Designing a nanobody against a SUKH superfamily protein

The target is a SUKH superfamily protein from Desmospora activa.

Target sequence: MQWENGEKLDDHLIREMERYFGFRLPLDFVNVVKQYDGGRPVQYFFDYDRRKRVMFGELLSFNPNKKFNAVSAYGSLYEDEDIELPKELVPFALDPAGNLYCFDYSQDNIRPSVVFVDHEGSEDVDYICDTFTDLVNKLYLDR

Starting nanobody, numbered sequentially along its chain: QVQLVESGGGLVQPGRSLRLSCAASGYNLSNAMLAWYRQAPGKQRELVASILVSGSKYYADSVKGRFTISRDNGKNTVYLQMNSLKPEDTAVYYCNVPLDDYWGQGTQVTVSS

All structures and binding effects here are model predictions, not measurements, and experiments could show something different.

The first candidate, Leu52Ile+Pro98Phe, is far less likely to bind than the starting design, by the model. In the starting binder, Leu52 of CDR2 rests against target Gly57, Glu58 and Pro96, while Pro98 of CDR3 meets target Ala97. Isoleucine branches closer to the backbone than leucine, and phenylalanine trades proline's rigidity for bulk. Either could spoil a close fit, but there is no reliable pose to inspect. The starting design remains the current lead.

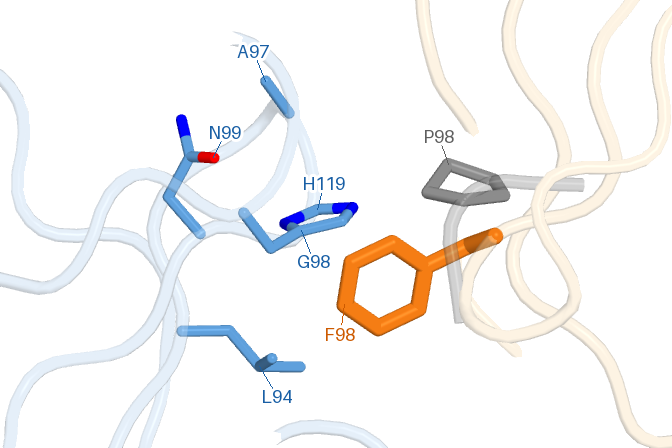
Pro98Phe, laid onto the earlier pose near target Ala97, Gly98 and His119, with the old side chain gray, the new one orange and target residues blue. Each close-up shows one of several predicted models, with close polar atoms joined by dashes; the text follows the consensus of the predictions, so the two can differ.

With Asn31Pro+Tyr58Lys, the model finds binding much less likely. Binder Asn31 in CDR1 only grazes target Phe68, whereas binder Tyr58 lies against target Met55 and Pro96. A charged lysine may suit that nonpolar patch poorly, and proline may distort CDR1. The candidate cannot be placed with confidence, and both replacements are dropped.

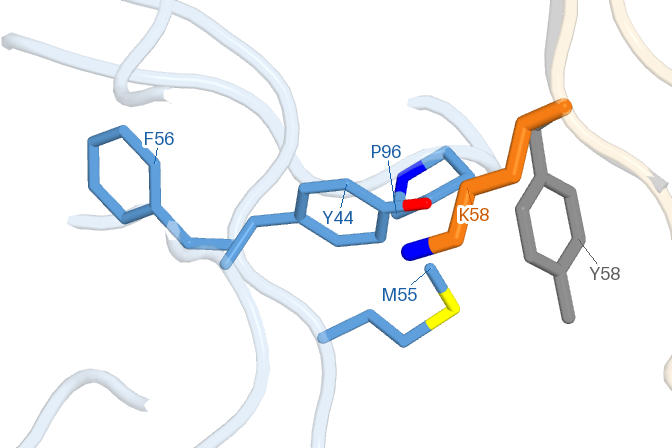
Tyr58Lys, superimposed on the earlier pose beside target Tyr44, Met55 and Pro96.

Ser50Glu alone makes predicted binding far less likely. Binder Ser50 forms a hydrogen bond to the backbone of target Pro96, and with glutamate no dependable pose emerges. The site probably suits a small hydroxyl group, while glutamate is longer, charged and normally unable to donate a side-chain hydrogen bond. Serine stays.

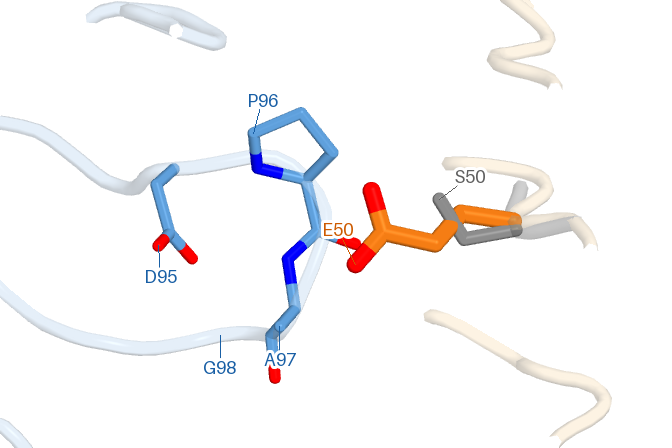
Ser50Glu, laid onto the earlier pose with target Asp95, Pro96, Ala97 and Gly98.

Ser54Asn+Tyr58Phe is also far less likely to bind, by the model, and is set aside. In the current lead, Ser54 hydrogen-bonds to target Glu58 through both backbone and side chain, and asparagine may alter that geometry. Phenylalanine keeps the ring that meets target Met55 and Pro96 but lacks the hydroxyl. The new pose is too uncertain to explain why such modest changes cost so much.

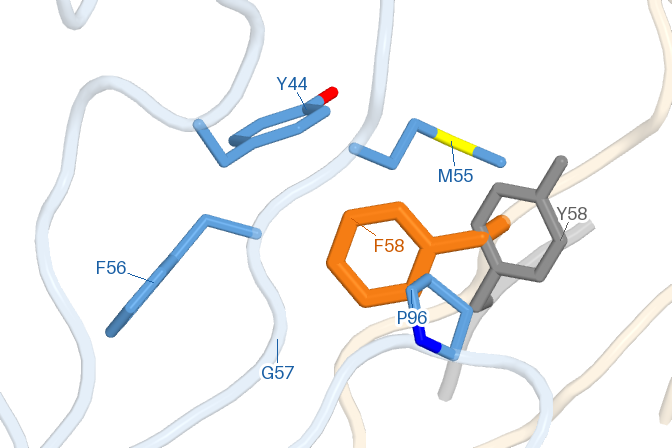
Tyr58Phe with target Tyr44, Met55, Gly57 and Pro96.

For Leu52Arg, the computed likelihood of binding falls steeply, so leucine is retained. Its fit against target Gly57, Glu58 and Pro96 gives way to an unresolved pose. Arginine might seem a good partner for target Glu58, but target Arg40 is also nearby, and the space appears to favor a compact nonpolar side chain over a long charged one.

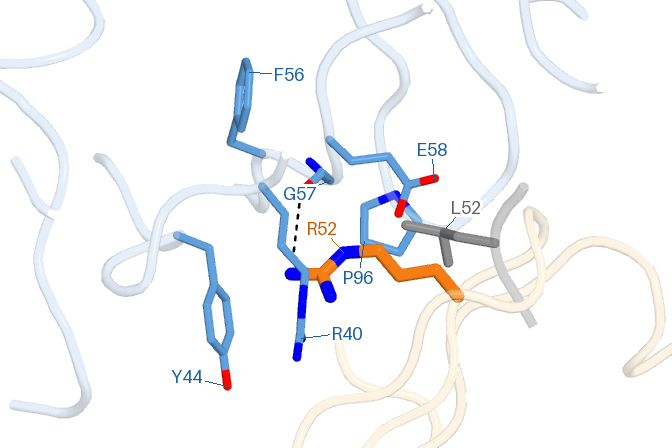
Leu52Arg among target Arg40, Gly57, Glu58 and Pro96.

Asn31Asp+Ser56Gly is more likely to bind, by the model, and becomes the current lead. Binder residue 31 still just brushes target Phe68. Glycine gives up serine's hydrogen bond to target Asn5 and most of its contact with target Arg40, which now hydrogen-bonds to binder Ser54. Glycine's flexibility may let CDR2 settle more comfortably, though neither replacement is tested alone. Meanwhile, binder Asp101 comes close to target Glu120, another negative charge.

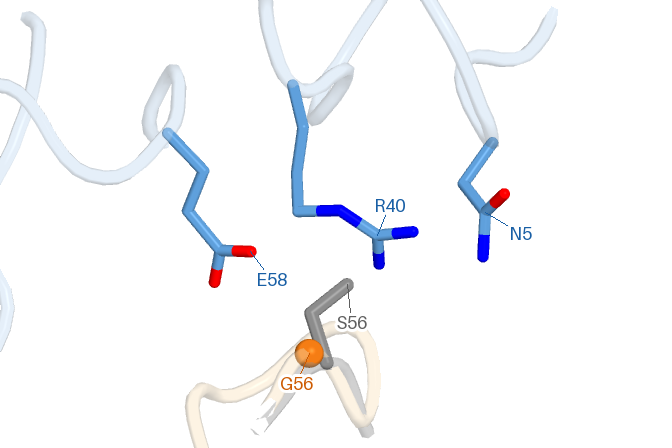
Ser56Gly with target Asn5, Arg40 and Glu58.

The model rates Asp100Pro+Asp101Asn more likely to bind, and this pair is carried forward too. Binder residue 100 exchanges a faint contact with target Phe68 for faint ones with Ser76 and Glu79 on a target helix. Binder Asn101 sheds the charge near target Glu120, rests against target His119 and hydrogen-bonds to that residue's backbone and side chain. Trading repulsion for hydrogen bonds is a plausible cause, although proline may also help by stiffening CDR3. The gain comes despite losses elsewhere, including the bond from binder Ser54 to target Arg40.

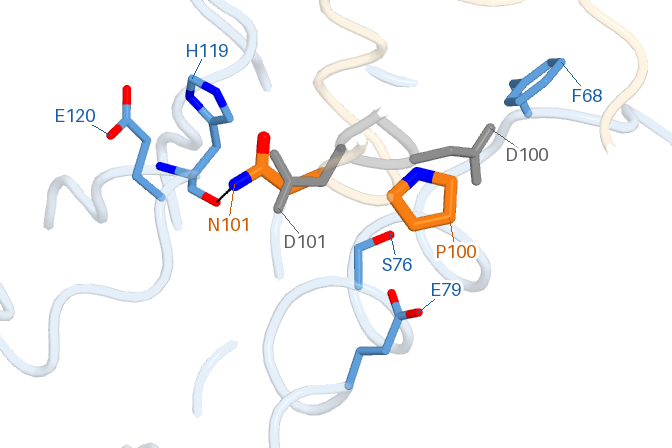
Asp100Pro+Asp101Asn with target Phe68, Ser76, Glu79, His119 and Glu120.

Ser54Phe+Leu99Phe leaves the predicted likelihood of binding about the same. Binder Phe54 keeps the backbone hydrogen bond to target Glu58, loses the side-chain one, and lies against target Gly38, Glu58 and Ser61. Where binder Leu99 touches target Leu100, phenylalanine reaches target Phe68, Ser76, Leu94, Gly98 and His119. Losses elsewhere, such as binder Met33 parting from target Leu94, may offset this broader contact. The current lead stands.

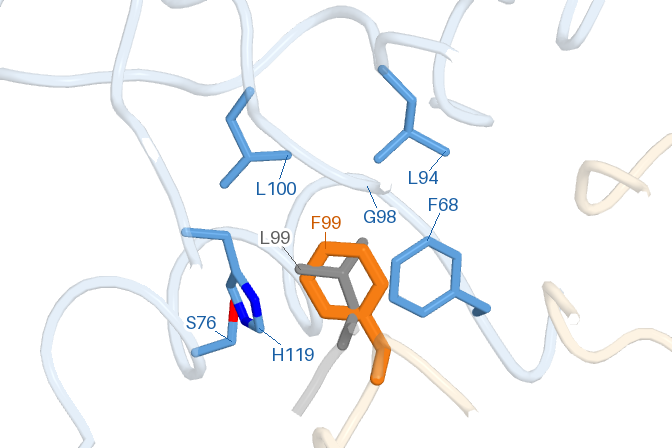
Leu99Phe among target Phe68, Ser76, Leu94, Leu100 and His119.

Ser30Gln+Tyr58Val comes out of the model much less likely to bind and is discarded. Binder residue 30 stays at the fringe, near target Lys67. Binder Val58 still meets target Met55 and Pro96, but binder Leu52 loses target Gly57 and binder Met33 loses target Leu94. A short, branched side chain may be a poor substitute for tyrosine's broad ring, though glutamine could share the blame.

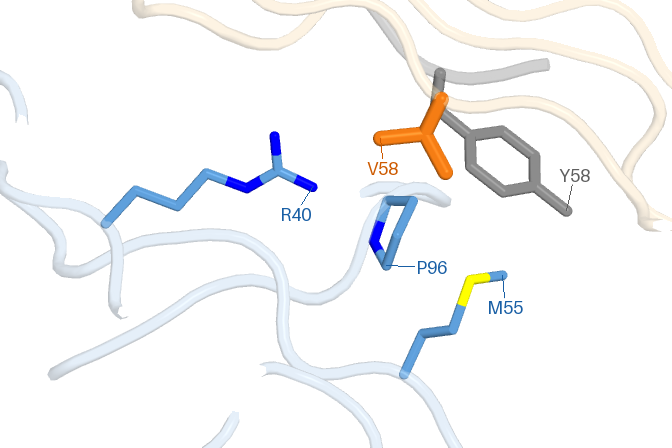
Tyr58Val with target Arg40, Met55 and Pro96.

Ala32Gly+Tyr102His is about as likely to bind as the current lead, by the model, and is not adopted. Without its methyl group, binder residue 32 hardly reaches target Phe68, and binder His102 loses tyrosine's glancing contact with target Glu79. Binder Leu99 now leans on target Phe68, which may compensate.

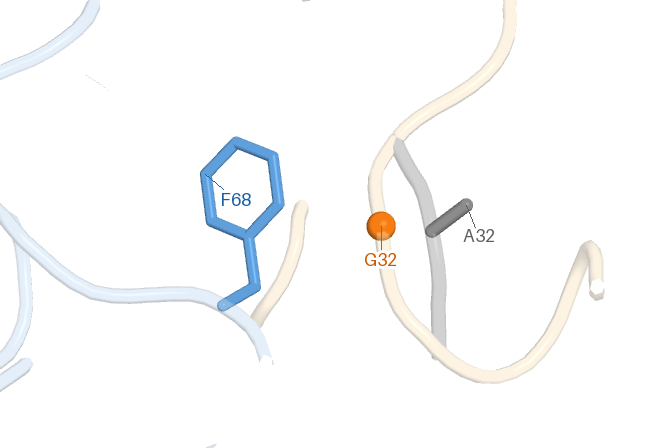
Ala32Gly beside target Phe68.

After Tyr27Trp, the modelled chance of binding is essentially unchanged. Binder Tyr27 only skims target Phe68, and tryptophan makes no lasting contact with the target. A larger ring seems to offer little so far out on the rim, and the current lead keeps tyrosine.

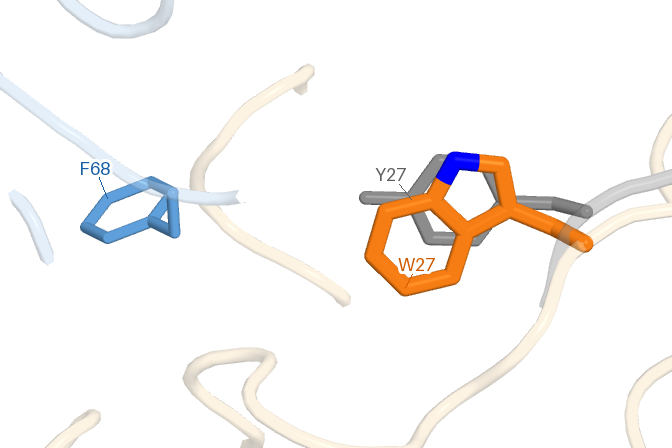
Tyr27Trp with target Phe68.

Ser54Phe by itself makes binding neither clearly more nor less likely in the model. The ring again covers target Gly38, Glu58 and Ser61 and the backbone hydrogen bond survives, while binder Asp31 and Ala32 lose their packing against target Phe68. Serine's side-chain bond to target Glu58 therefore looks replaceable, at least when new packing comes in exchange. The current lead is unchanged.

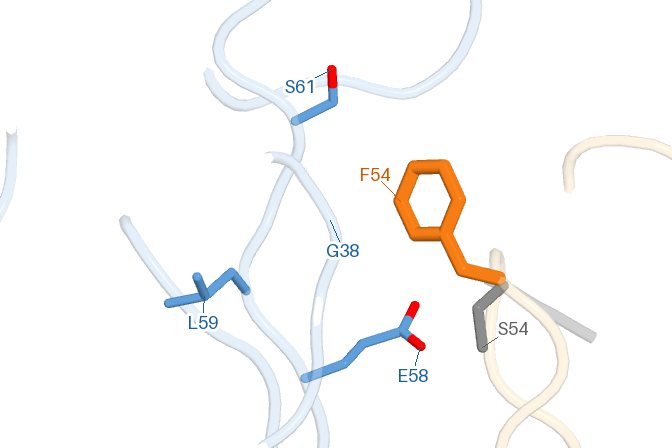
Ser54Phe with target Gly38, Glu58, Leu59 and Ser61.

Leu52Glu+Leu99Val is far less likely to bind, by the model, and is not kept. In the current lead, Leu52 sits against target Gly57, Glu58 and Leu94. Glutamate gains a salt bridge to target Arg40, but loses target Gly57 and Leu94 and presses its charge against the equally negative target Glu58. Binder residue 99 shifts from target Leu100 to Phe68 and Ala73. Repulsion and lost packing probably outweigh the salt bridge, although valine's share is unknown.

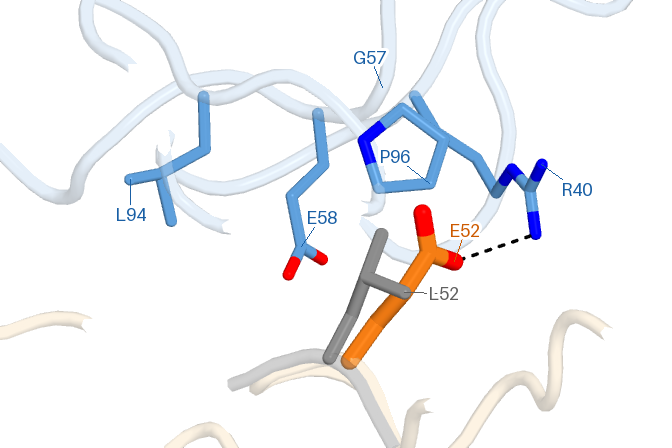
Leu52Glu among target Arg40, Gly57, Glu58 and Leu94.

With Ser50Leu+Leu99Ser, predicted binding becomes much less likely, and the current lead holds. The nanobody takes a different pose, with its Leu50 against target Tyr20 and Pro64 and its Ser99 loosely near target Tyr20, Phe21 and Gly22. The hydrogen bond to target Pro96 and the contact with target Leu100 are gone. Leucine, like glutamate, may be too large for binder position 50, though losing the nonpolar side chain at 99 could also matter.

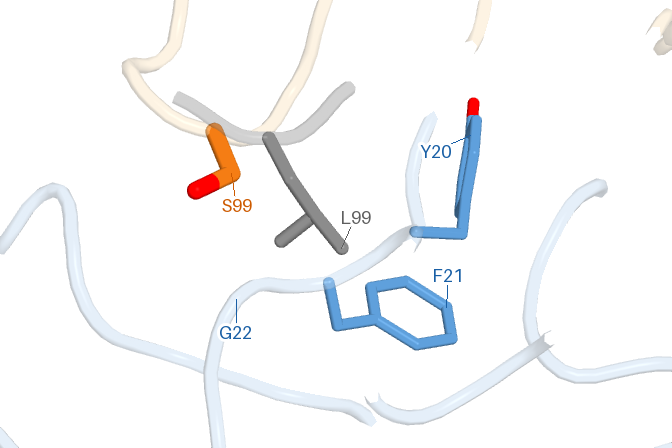
Leu99Ser near target Tyr20, Phe21 and Gly22, with the old binder laid onto the new pose.

The model judges Tyr27Arg+Leu52Gly far less likely to bind, and neither replacement is carried forward. No trustworthy pose results. Binder Tyr27 has only a marginal contact with target Phe68 to lose, but glycine removes the whole side chain that covers target Gly57, Glu58 and Leu94. That loss is the likelier cause, given the other results at binder position 52.

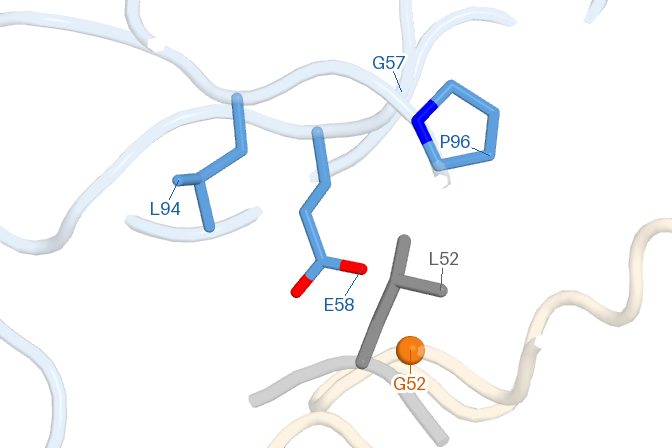
Leu52Gly with target Gly57, Glu58, Leu94 and Pro96.

Val53Tyr is more likely to bind, by the model, and takes over as the current lead. Binder Val53 contributes a backbone hydrogen bond to target Glu58. Tyrosine preserves it and adds packing against target Leu60, Phe68 and Leu94. The gain belongs to this replacement alone, probably because the ring spans a hydrophobic patch that valine is too short to cover.

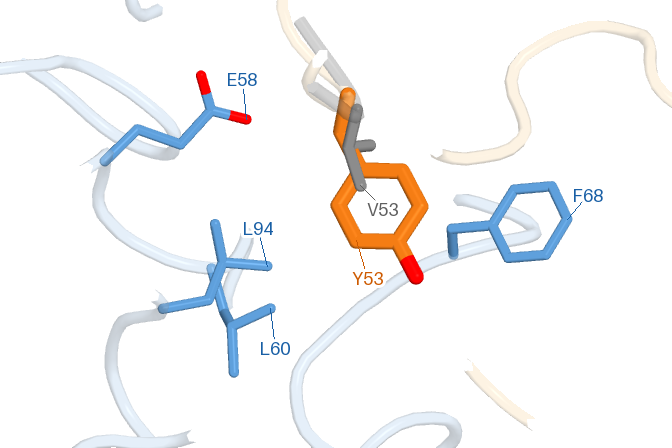
Val53Tyr with target Glu58, Leu60, Phe68 and Leu94.

Tyr53Ser+Ser54Asn sharply lowers the computed likelihood of binding and is dropped. Both new side chains hydrogen-bond to target Glu58, and binder Asn54 also bonds to the backbone of target Gly38. However, the ring's contacts with target Leu60, Phe68 and Leu94 vanish, and binder Met33 and Leu52 lose target Leu94 as well. Extra polar bonds apparently do not repay the lost hydrophobic contact, though asparagine may itself be harmful.

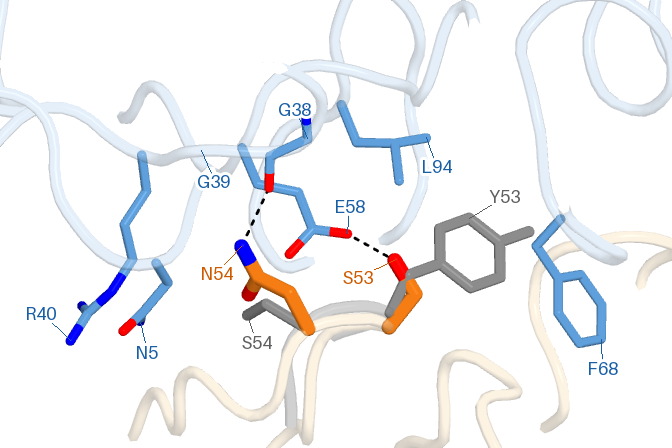
Tyr53Ser+Ser54Asn with target Gly38, Glu58, Phe68 and Leu94.

The best design overall carries Asn31Asp+Val53Tyr+Ser56Gly+Asp100Pro+Asp101Asn. By the model, it is far more likely to bind than the starting nanobody, and its interface is predicted with confidence.

Final sequence: QVQLVESGGGLVQPGRSLRLSCAASGYNLSDAMLAWYRQAPGKQRELVASILYSGGKYYADSVKGRFTISRDNGKNTVYLQMNSLKPEDTAVYYCNVPLPNYWGQGTQVTVSS

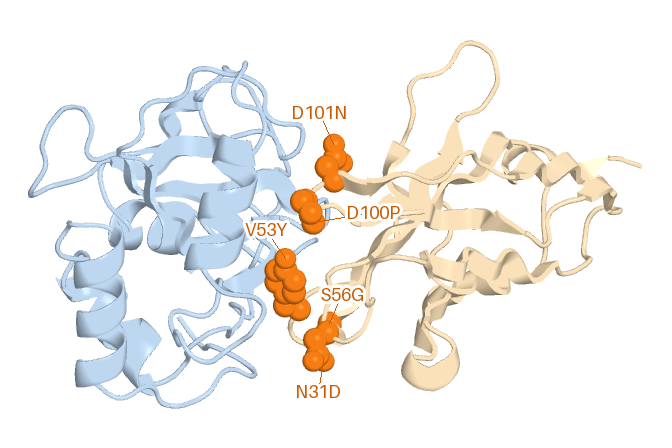
The whole final complex, with the target pale blue, the binder pale orange and side chains that differ from the start as orange spheres.

Against this target, the predictions favor an interface built around CDR2. They prefer a small hydrogen-bond donor, serine, at binder position 50 facing the backbone of target Pro96. They also favor leucine at 52 against the target strands bearing Gly57, Glu58 and Leu94, and tyrosine at 53 over target Leu60, Phe68 and Leu94. The backbone of binder residues 53 and 54 holds target Glu58, with serine or phenylalanine tolerated at 54. Binder Tyr58 seems worth keeping against target Met55 and Pro96, although it is only ever changed alongside another residue.

Around this core, binder Met33, Leu47 and Pro98 together cover the target's Pro96 and Ala97 loop, while binder Arg45 and Asp61 form salt bridges with target Glu120 and Arg53, respectively. The predictions favor a neutral, hydrogen-bonding Asn101 on the binder beside target His119, paired with binder Pro100, and likewise the binder pair Asp31 and Gly56. They are largely indifferent to the replacements tried at binder positions 27, 32 and 102. They argue against charge at 50 or 52, bulk at 50, and giving up nonpolar surface at 52, 53 or 58, even where a new hydrogen bond or salt bridge comes in return.